The target is a STAS/SEC14 domain-containing protein from Gammaproteobacteria.

Target sequence: MVHIKLSSRRAIMRVRLIDRLQAGDFSDTVMPAAERLRARHGHIAFLILDVRHFNGWGAVGAFAAQIRFLRHFGRDILRVAVLGPRSWTGAIPAIAALFVSAEVRSFTPAQGIQLRDWIRRS

Starting minibinder: SMLDLIRLAKKYLKELLAAKTEKEKKKIRKKVGKVLKRLAKMGNPVMIFVYNPHQIFGKAEEGQEALLDIVERAEKKQEKALQ

Modelled complex:
């Protein structure tokens, strides 16, 4: 399951991954929202991935769609923040860094202030 | 070396996508899994991330294509790091 919040004015996309990703989560929800930001601004200023409650993929289509999202939008994303437990904050930023040319930082739940500060200074 | 293992994973994934029989596919999937496990045990964070998707979804061509894309990018990053 995925939950999205957009700041269309600031071109910020907040994507919360909850439990297991389903096949439509990226293709039907995240990708159309990312396209709206890119169409308006020519880029996505900030992608914030909240993986605090992420437990993997419910189907191969969910995994493949997530990778297609990164392939399709990766060059247009200027900064990436990954918020989650230490079990994910090594691997997920490393995957994102393969697709984005921009800075990728990770934050634990205890580092919420540092995350907010980084978003504000963007 | 880590780069040699990444290149081996890439080779096996290409062979897997080209394989025509289920017997061949099963054999190659196991080889991919073993190489990814070794890379994950060496601490490669990309391979830690993809090992479970391979174990669960490695039969599906769509998953194999996504995994090959990741492994090709990991190869290029590793090559650049060694320059």
């Amino acid at each position: 399951m995925v939950h999205i919040k957009l700041s269309s004015r600031r071109a910020i996309m907040r994507v919360r991954l909850i439990d297991r990703l389903q096949a439509g989560d990226f293709s039907d929800t995240v990708m159309p929202a990312a396209e709206r930001l890119r169409a308006r601004h020519g880029h996505i200023a900030f992608l914030i991935l909240d993986v605090r409650h992420f437990n993997g993929w419910g189907a191969v289509g969910a995994f493949a769609a997530q990778i297609r999202f990164l392939r399709h939008f990766g060059r247009d994303i200027l900064r990436v923040a990954v918020l989650g437990p230490r079990s994910w904050t090594g691997a997920i930023p490393a995957i994102a860094a393969l697709f984005v040319s921009a800075e990728v930082r990770s934050f634990t739940p205890a580092q919420g202030i540092q995350l907010r500060d980084w978003i504000r200074r963007s | 070396s880590m780069l040699d293992l990444i290149r081996l994973a890439k080779k096996y994934l290409k062979e897997l996508l080209a394989a025509k029989t289920e017997k061949e596919k099963k054999k190659i999937r196991k080889k991919v899994g073993k190489v990814l496990k070794r890379l994950a045990k060496m601490g490669n964070p990309v391979m830690i991330f993809v090992y479970n998707p391979h174990q669960i979804f490695g039969k599906a061509e769509e998953g194999q294509e996504a995994l090959l894309d990741i492994v090709e990018r990991a190869e290029k990053k590793q090559e650049k790091a060694l320059q």

All structures and binding outcomes described here were predicted computationally, and none was measured.

## Mutant 1: I56K

I56K, in helix 3 of the binder, strengthened predicted binding. The isoleucine had made no consistent contact with the target, whereas the lysine hydrogen-bonded to the backbone of target W57. A long, flexible side chain ending in a donor probably put an idle position to use. This mutant became the current lead.

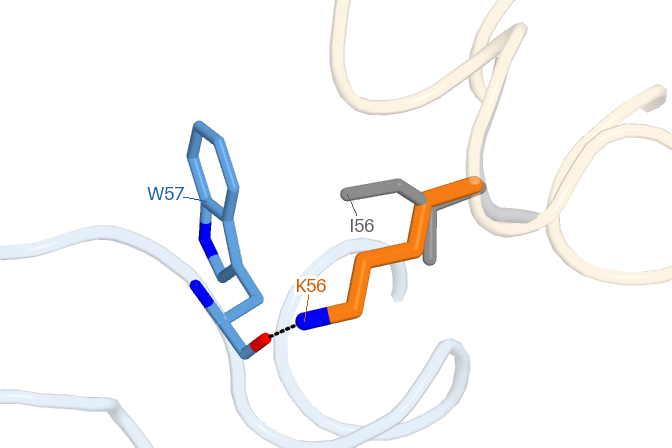
I56K beside target W57, with the old side chain in gray, the new one in orange and the target in blue. Dashes in these pictures mark polar contacts in a single prediction; the text follows the consensus of the predictions, so the two can differ.

## Mutant 2: F57M

Predicted affinity decreased sharply with F57M, one residue along the helix. Binder F57 had rested against target W57, A59 and V60, and methionine kept only W57. Though hydrophobic, the thinner chain apparently could not cover the surface that the ring did.

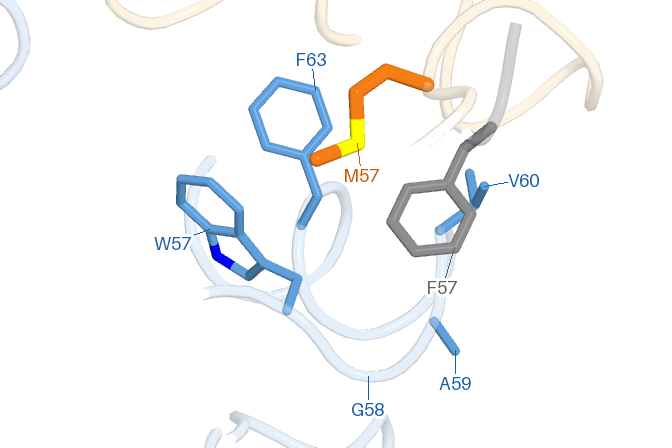
F57M among target W57, A59, V60 and F63.

## Mutant 3: F57W

F57W also ranked lower than the current lead. The binder's new tryptophan still met target W57, A59 and V60, so the contacts alone did not explain the drop. The larger ring may have fitted the same patch less comfortably.

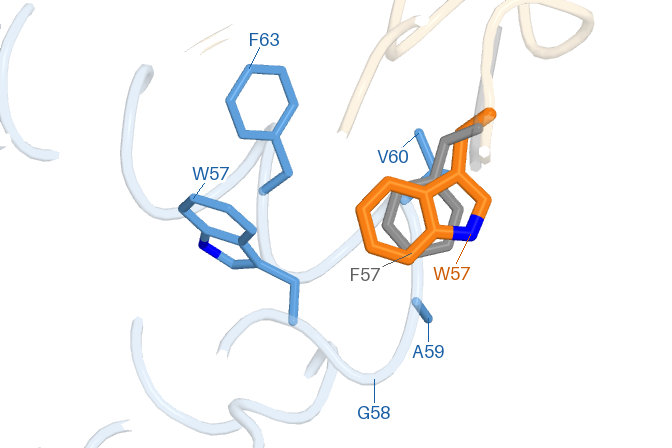
F57W with target W57, A59, V60 and F63.

## Mutant 4: R73Y

In helix 4, R73Y gave a poorer predicted binder. The arginine had lain against target L98 and F99 and hydrogen-bonded to the L98 backbone, despite the nearby positive charge of target R71. Tyrosine touched all of these residues and removed the charge pairing, but gave up the hydrogen bond. Packing shifted elsewhere too, with binder F49 losing target I92.

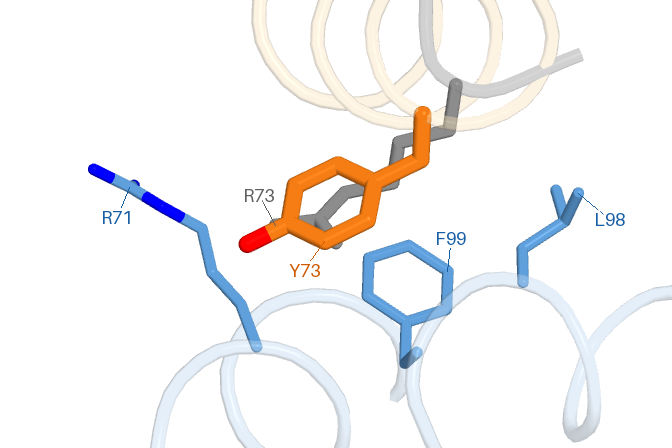
R73Y beside target R71, L98 and F99.

## Mutant 5: R73N

The modelled interaction got weaker with R73N. Asparagine stayed against target L98 and F99 but made no backbone hydrogen bond, perhaps because its donor sits on too short a chain. As with tyrosine, binder F57 and L67 picked up target F63 and binder A74 reached target L98, which evidently did not compensate.

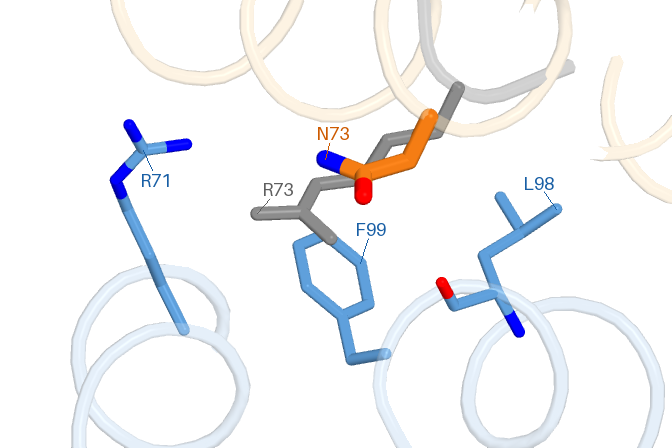
R73N with target R71, L98 and F99.

## Mutant 6: R73F

R73F decreased predicted affinity. Like tyrosine, the ring lay against target R71, L98 and F99 without bonding to the backbone. Alongside some gains elsewhere, binder F49 lost target I92 and binder I70 lost target F99, suggesting that the ring rearranged the packing without improving it.

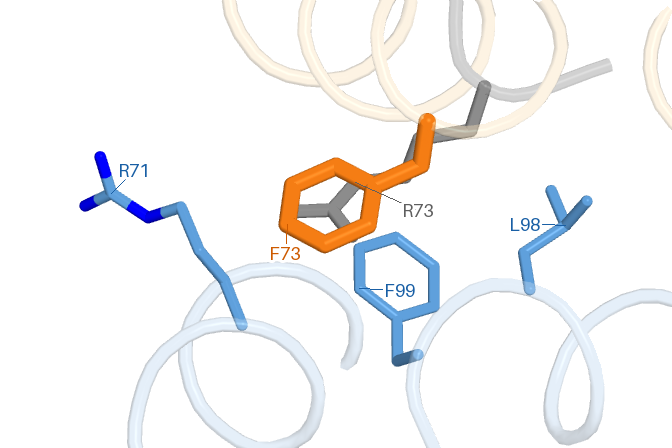
R73F near target R71, L98 and F99.

## Mutant 7: R73L

The R73L mutant ranked below the current lead. Leucine is a natural partner for target L98 and F99, and it contacted both. However, the hydrogen bond disappeared, as did the contact between binder I70 and target F99.

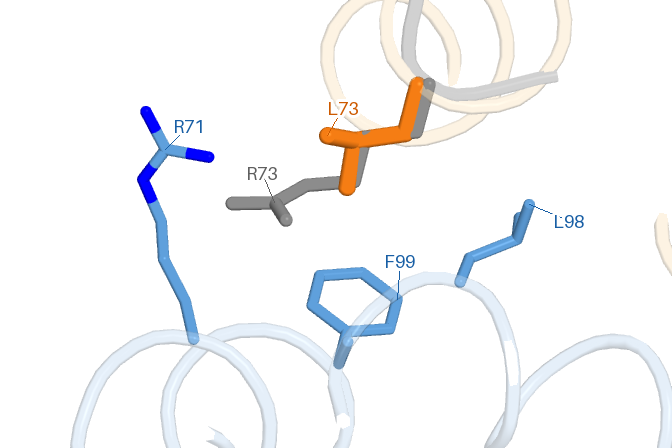
R73L alongside target R71, L98 and F99.

## Mutant 8: V46R

Back in helix 3, V46R made predicted binding much weaker. Valine had sat on a hydrophobic patch formed by target A94, I95 and L98. Arginine lost I95, and binder R73 lost its hydrogen bond to target L98. The likely problem was a long, charged side chain on a surface with nothing to satisfy its charge.

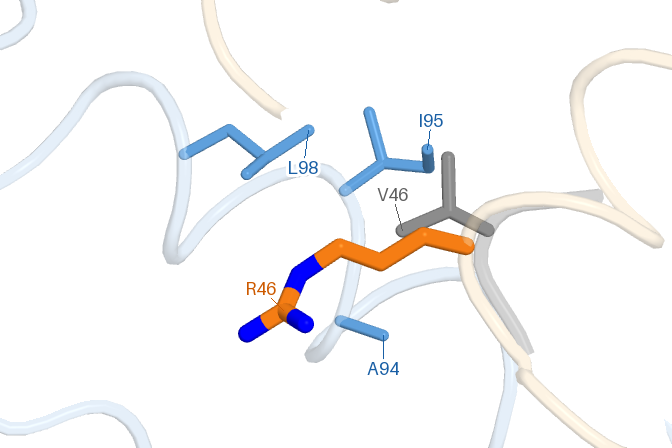
V46R against target A94, I95 and L98.

## Mutant 9: R73M

R73M was a poorer predicted binder than the current lead. Methionine resembles the arginine stalk and kept target L98 and F99, but cannot donate a hydrogen bond from its side chain. Every replacement here had lost that bond and the positive charge, so either could have mattered in this background.

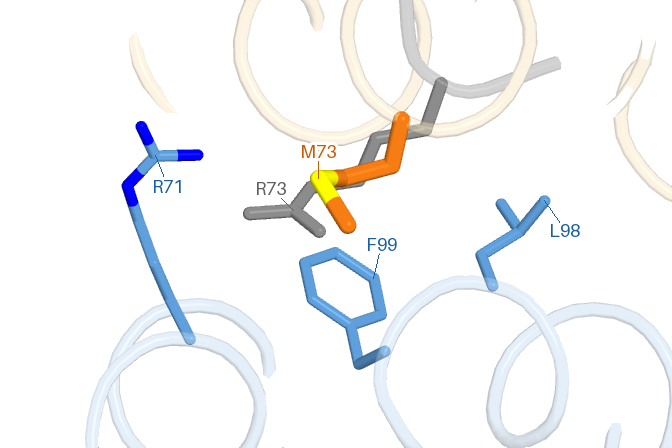
R73M next to target R71, L98 and F99.

## Mutant 10: K56G

K56G weakened the modelled interaction. Glycine only grazed target V60, and the hydrogen bond to target W57 was gone. Among other shifts, binder P53 came away from target W57 and F63. The result supported a role for the lysine, although glycine may also have loosened helix 3.

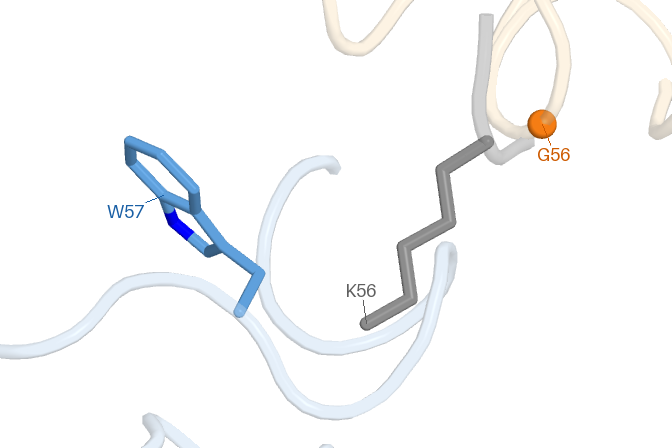
K56G beside target W57.

## Mutant 11: P53M

Predicted affinity increased with P53M, in helix 3. Methionine met the same target residues as proline, W57 and F63, but binder F49, F57 and L67 now gathered around F63 as well. This apparently outweighed binder F49 losing target W88 and I92, and binder R73 losing its hydrogen bond, which was therefore not indispensable. Removing a proline may also have relaxed the helix. P53M/I56K became the current lead.

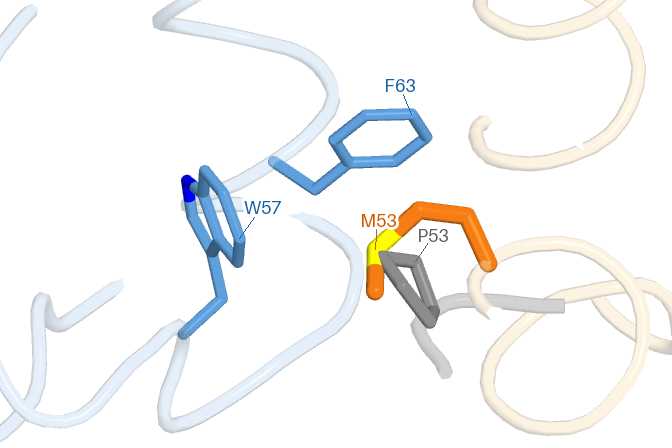
P53M with target W57 and F63.

## Mutant 12: V46I

V46I left predicted binding essentially unchanged and was not carried forward. Isoleucine covered target A94, I95 and L98 just as valine had. The patch seemed to accept a slightly larger branched hydrophobic residue without rewarding it.

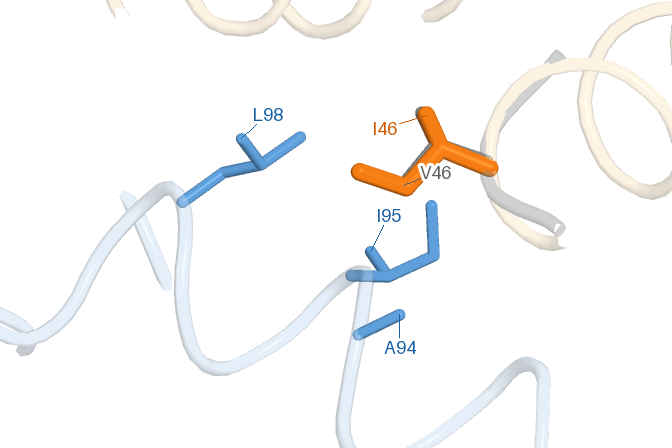
V46I against target A94, I95 and L98.

## Mutant 13: F57M with M53

F57M, now made alongside binder M53, ranked lower than the current lead. Phenylalanine had spanned target W57, A59, V60 and F63, while methionine held only V60 and F63. Binder D69 also lost target I67. In both backgrounds, methionine covered only part of the ring's footprint.

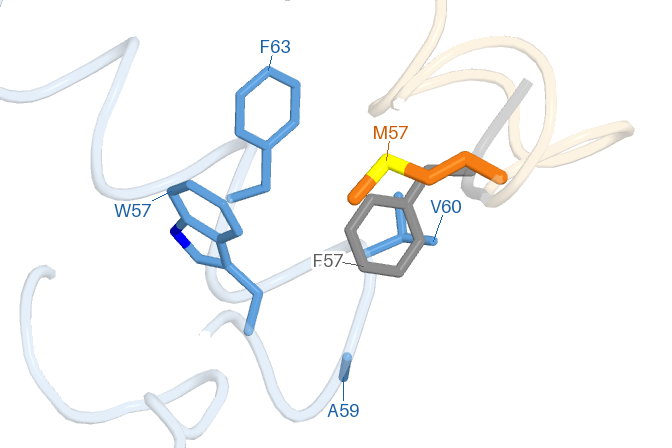
F57M near target W57, A59, V60 and F63.

## Mutant 14: M53L

Predicted binding was weaker with M53L. Leucine retained target W57 and F63, so no missing contact accounted for the result. Unbranched methionine may simply have adapted better to those aromatic rings.

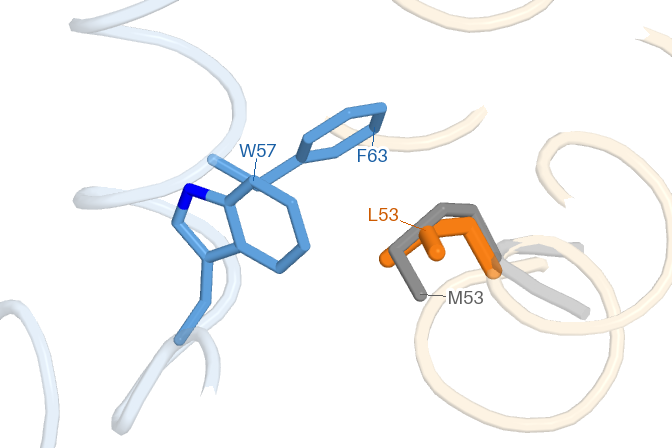
M53L beside target W57 and F63.

## Mutant 15: M53F

M53F produced a far poorer predicted binder. The ring kept target F63 but exchanged target W57 for V60. Its neighbours were affected too: binder F57 lost target W57 and F63, and binder L67 lost F63. A rigid, bulky side chain probably crowded the cluster that had formed with methionine.

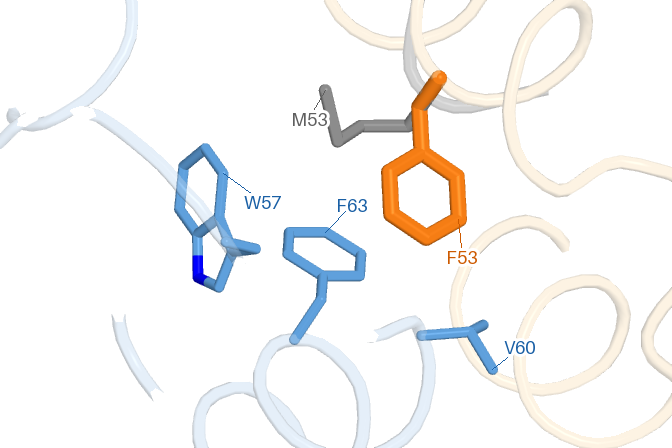
M53F among target W57, V60 and F63.

## Mutant 16: A60P

A60P, in the loop between binder helices 3 and 4, ranked about level with the current lead. Proline touched target V60 as alanine had, so the more rigid residue appeared to be tolerated but added nothing. Alanine stayed.

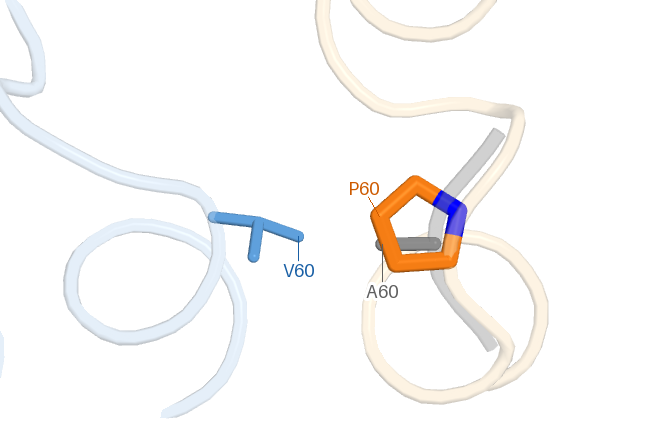
A60P next to target V60.

## Mutant 17: P45E

Predicted affinity hardly moved with P45E, in helix 3. In the current lead, this proline only brushed target G90 and A94. Glutamate settled against G90 without forming a salt bridge, and its charge was presumably tolerated because the position was peripheral. The mutation was not kept.

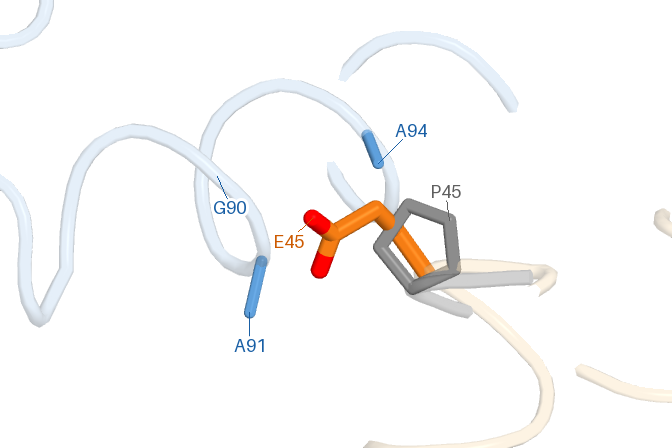
P45E near target G90, A91 and A94.

## Mutant 18: A74M

With A74M, in helix 4, the modelled interaction stayed about the same. The longer side chain turned a glancing touch on target L98 into proper packing. Binder V46, R73 and K77 already contacted that leucine, perhaps leaving little to gain, and the current lead was retained.

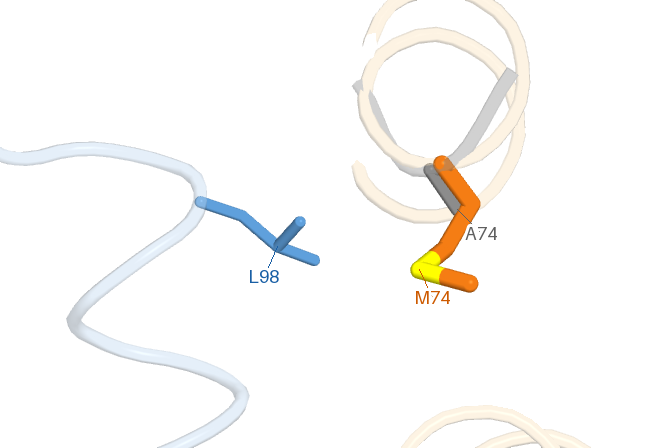
A74M beside target L98.

## The final design

The best design was P53M/I56K, which ranked far higher than the start and had a confidently predicted interface.

Final sequence: SMLDLIRLAKKYLKELLAAKTEKEKKKIRKKVGKVLKRLAKMGNPVMIFVYNMHQKFGKAEEGQEALLDIVERAEKKQEKALQ

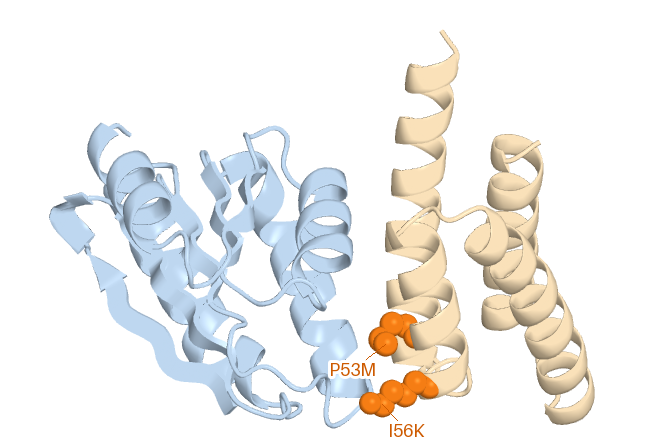
The final complex, with the target in pale blue, the binder in pale orange and the P53M/I56K side chains as orange spheres.

## What this target wants

The predictions favored close hydrophobic packing around target W57 and F63, supplied by binder F49, M53 and F57 in helix 3, with A66, L67 and I70 closing on F63 from helix 4. Shape appeared to matter as much as hydrophobicity: of the residues tried, flexible methionine did best at binder position 53 and phenylalanine at 57. Position 46 suited a branched hydrophobic residue, valine or isoleucine, against target A94, I95 and L98.

Around that core, the predictions favored lysine at binder position 56, reaching the target W57 backbone, and arginine at 73, lying along target L98 and F99, although position 73 was only varied before P53M. Binder E62 kept a salt bridge to target R68, whose value went untested. The mutations at binder positions 45, 60 and 74 made little difference.

The predictions argued against arginine at binder position 46, leucine or especially phenylalanine at 53, glycine at 56, and methionine or tryptophan at 57. Extra contacts alone did not ensure stronger predicted binding, so a side chain was best judged by how its neighbours packed as well as by what it touched.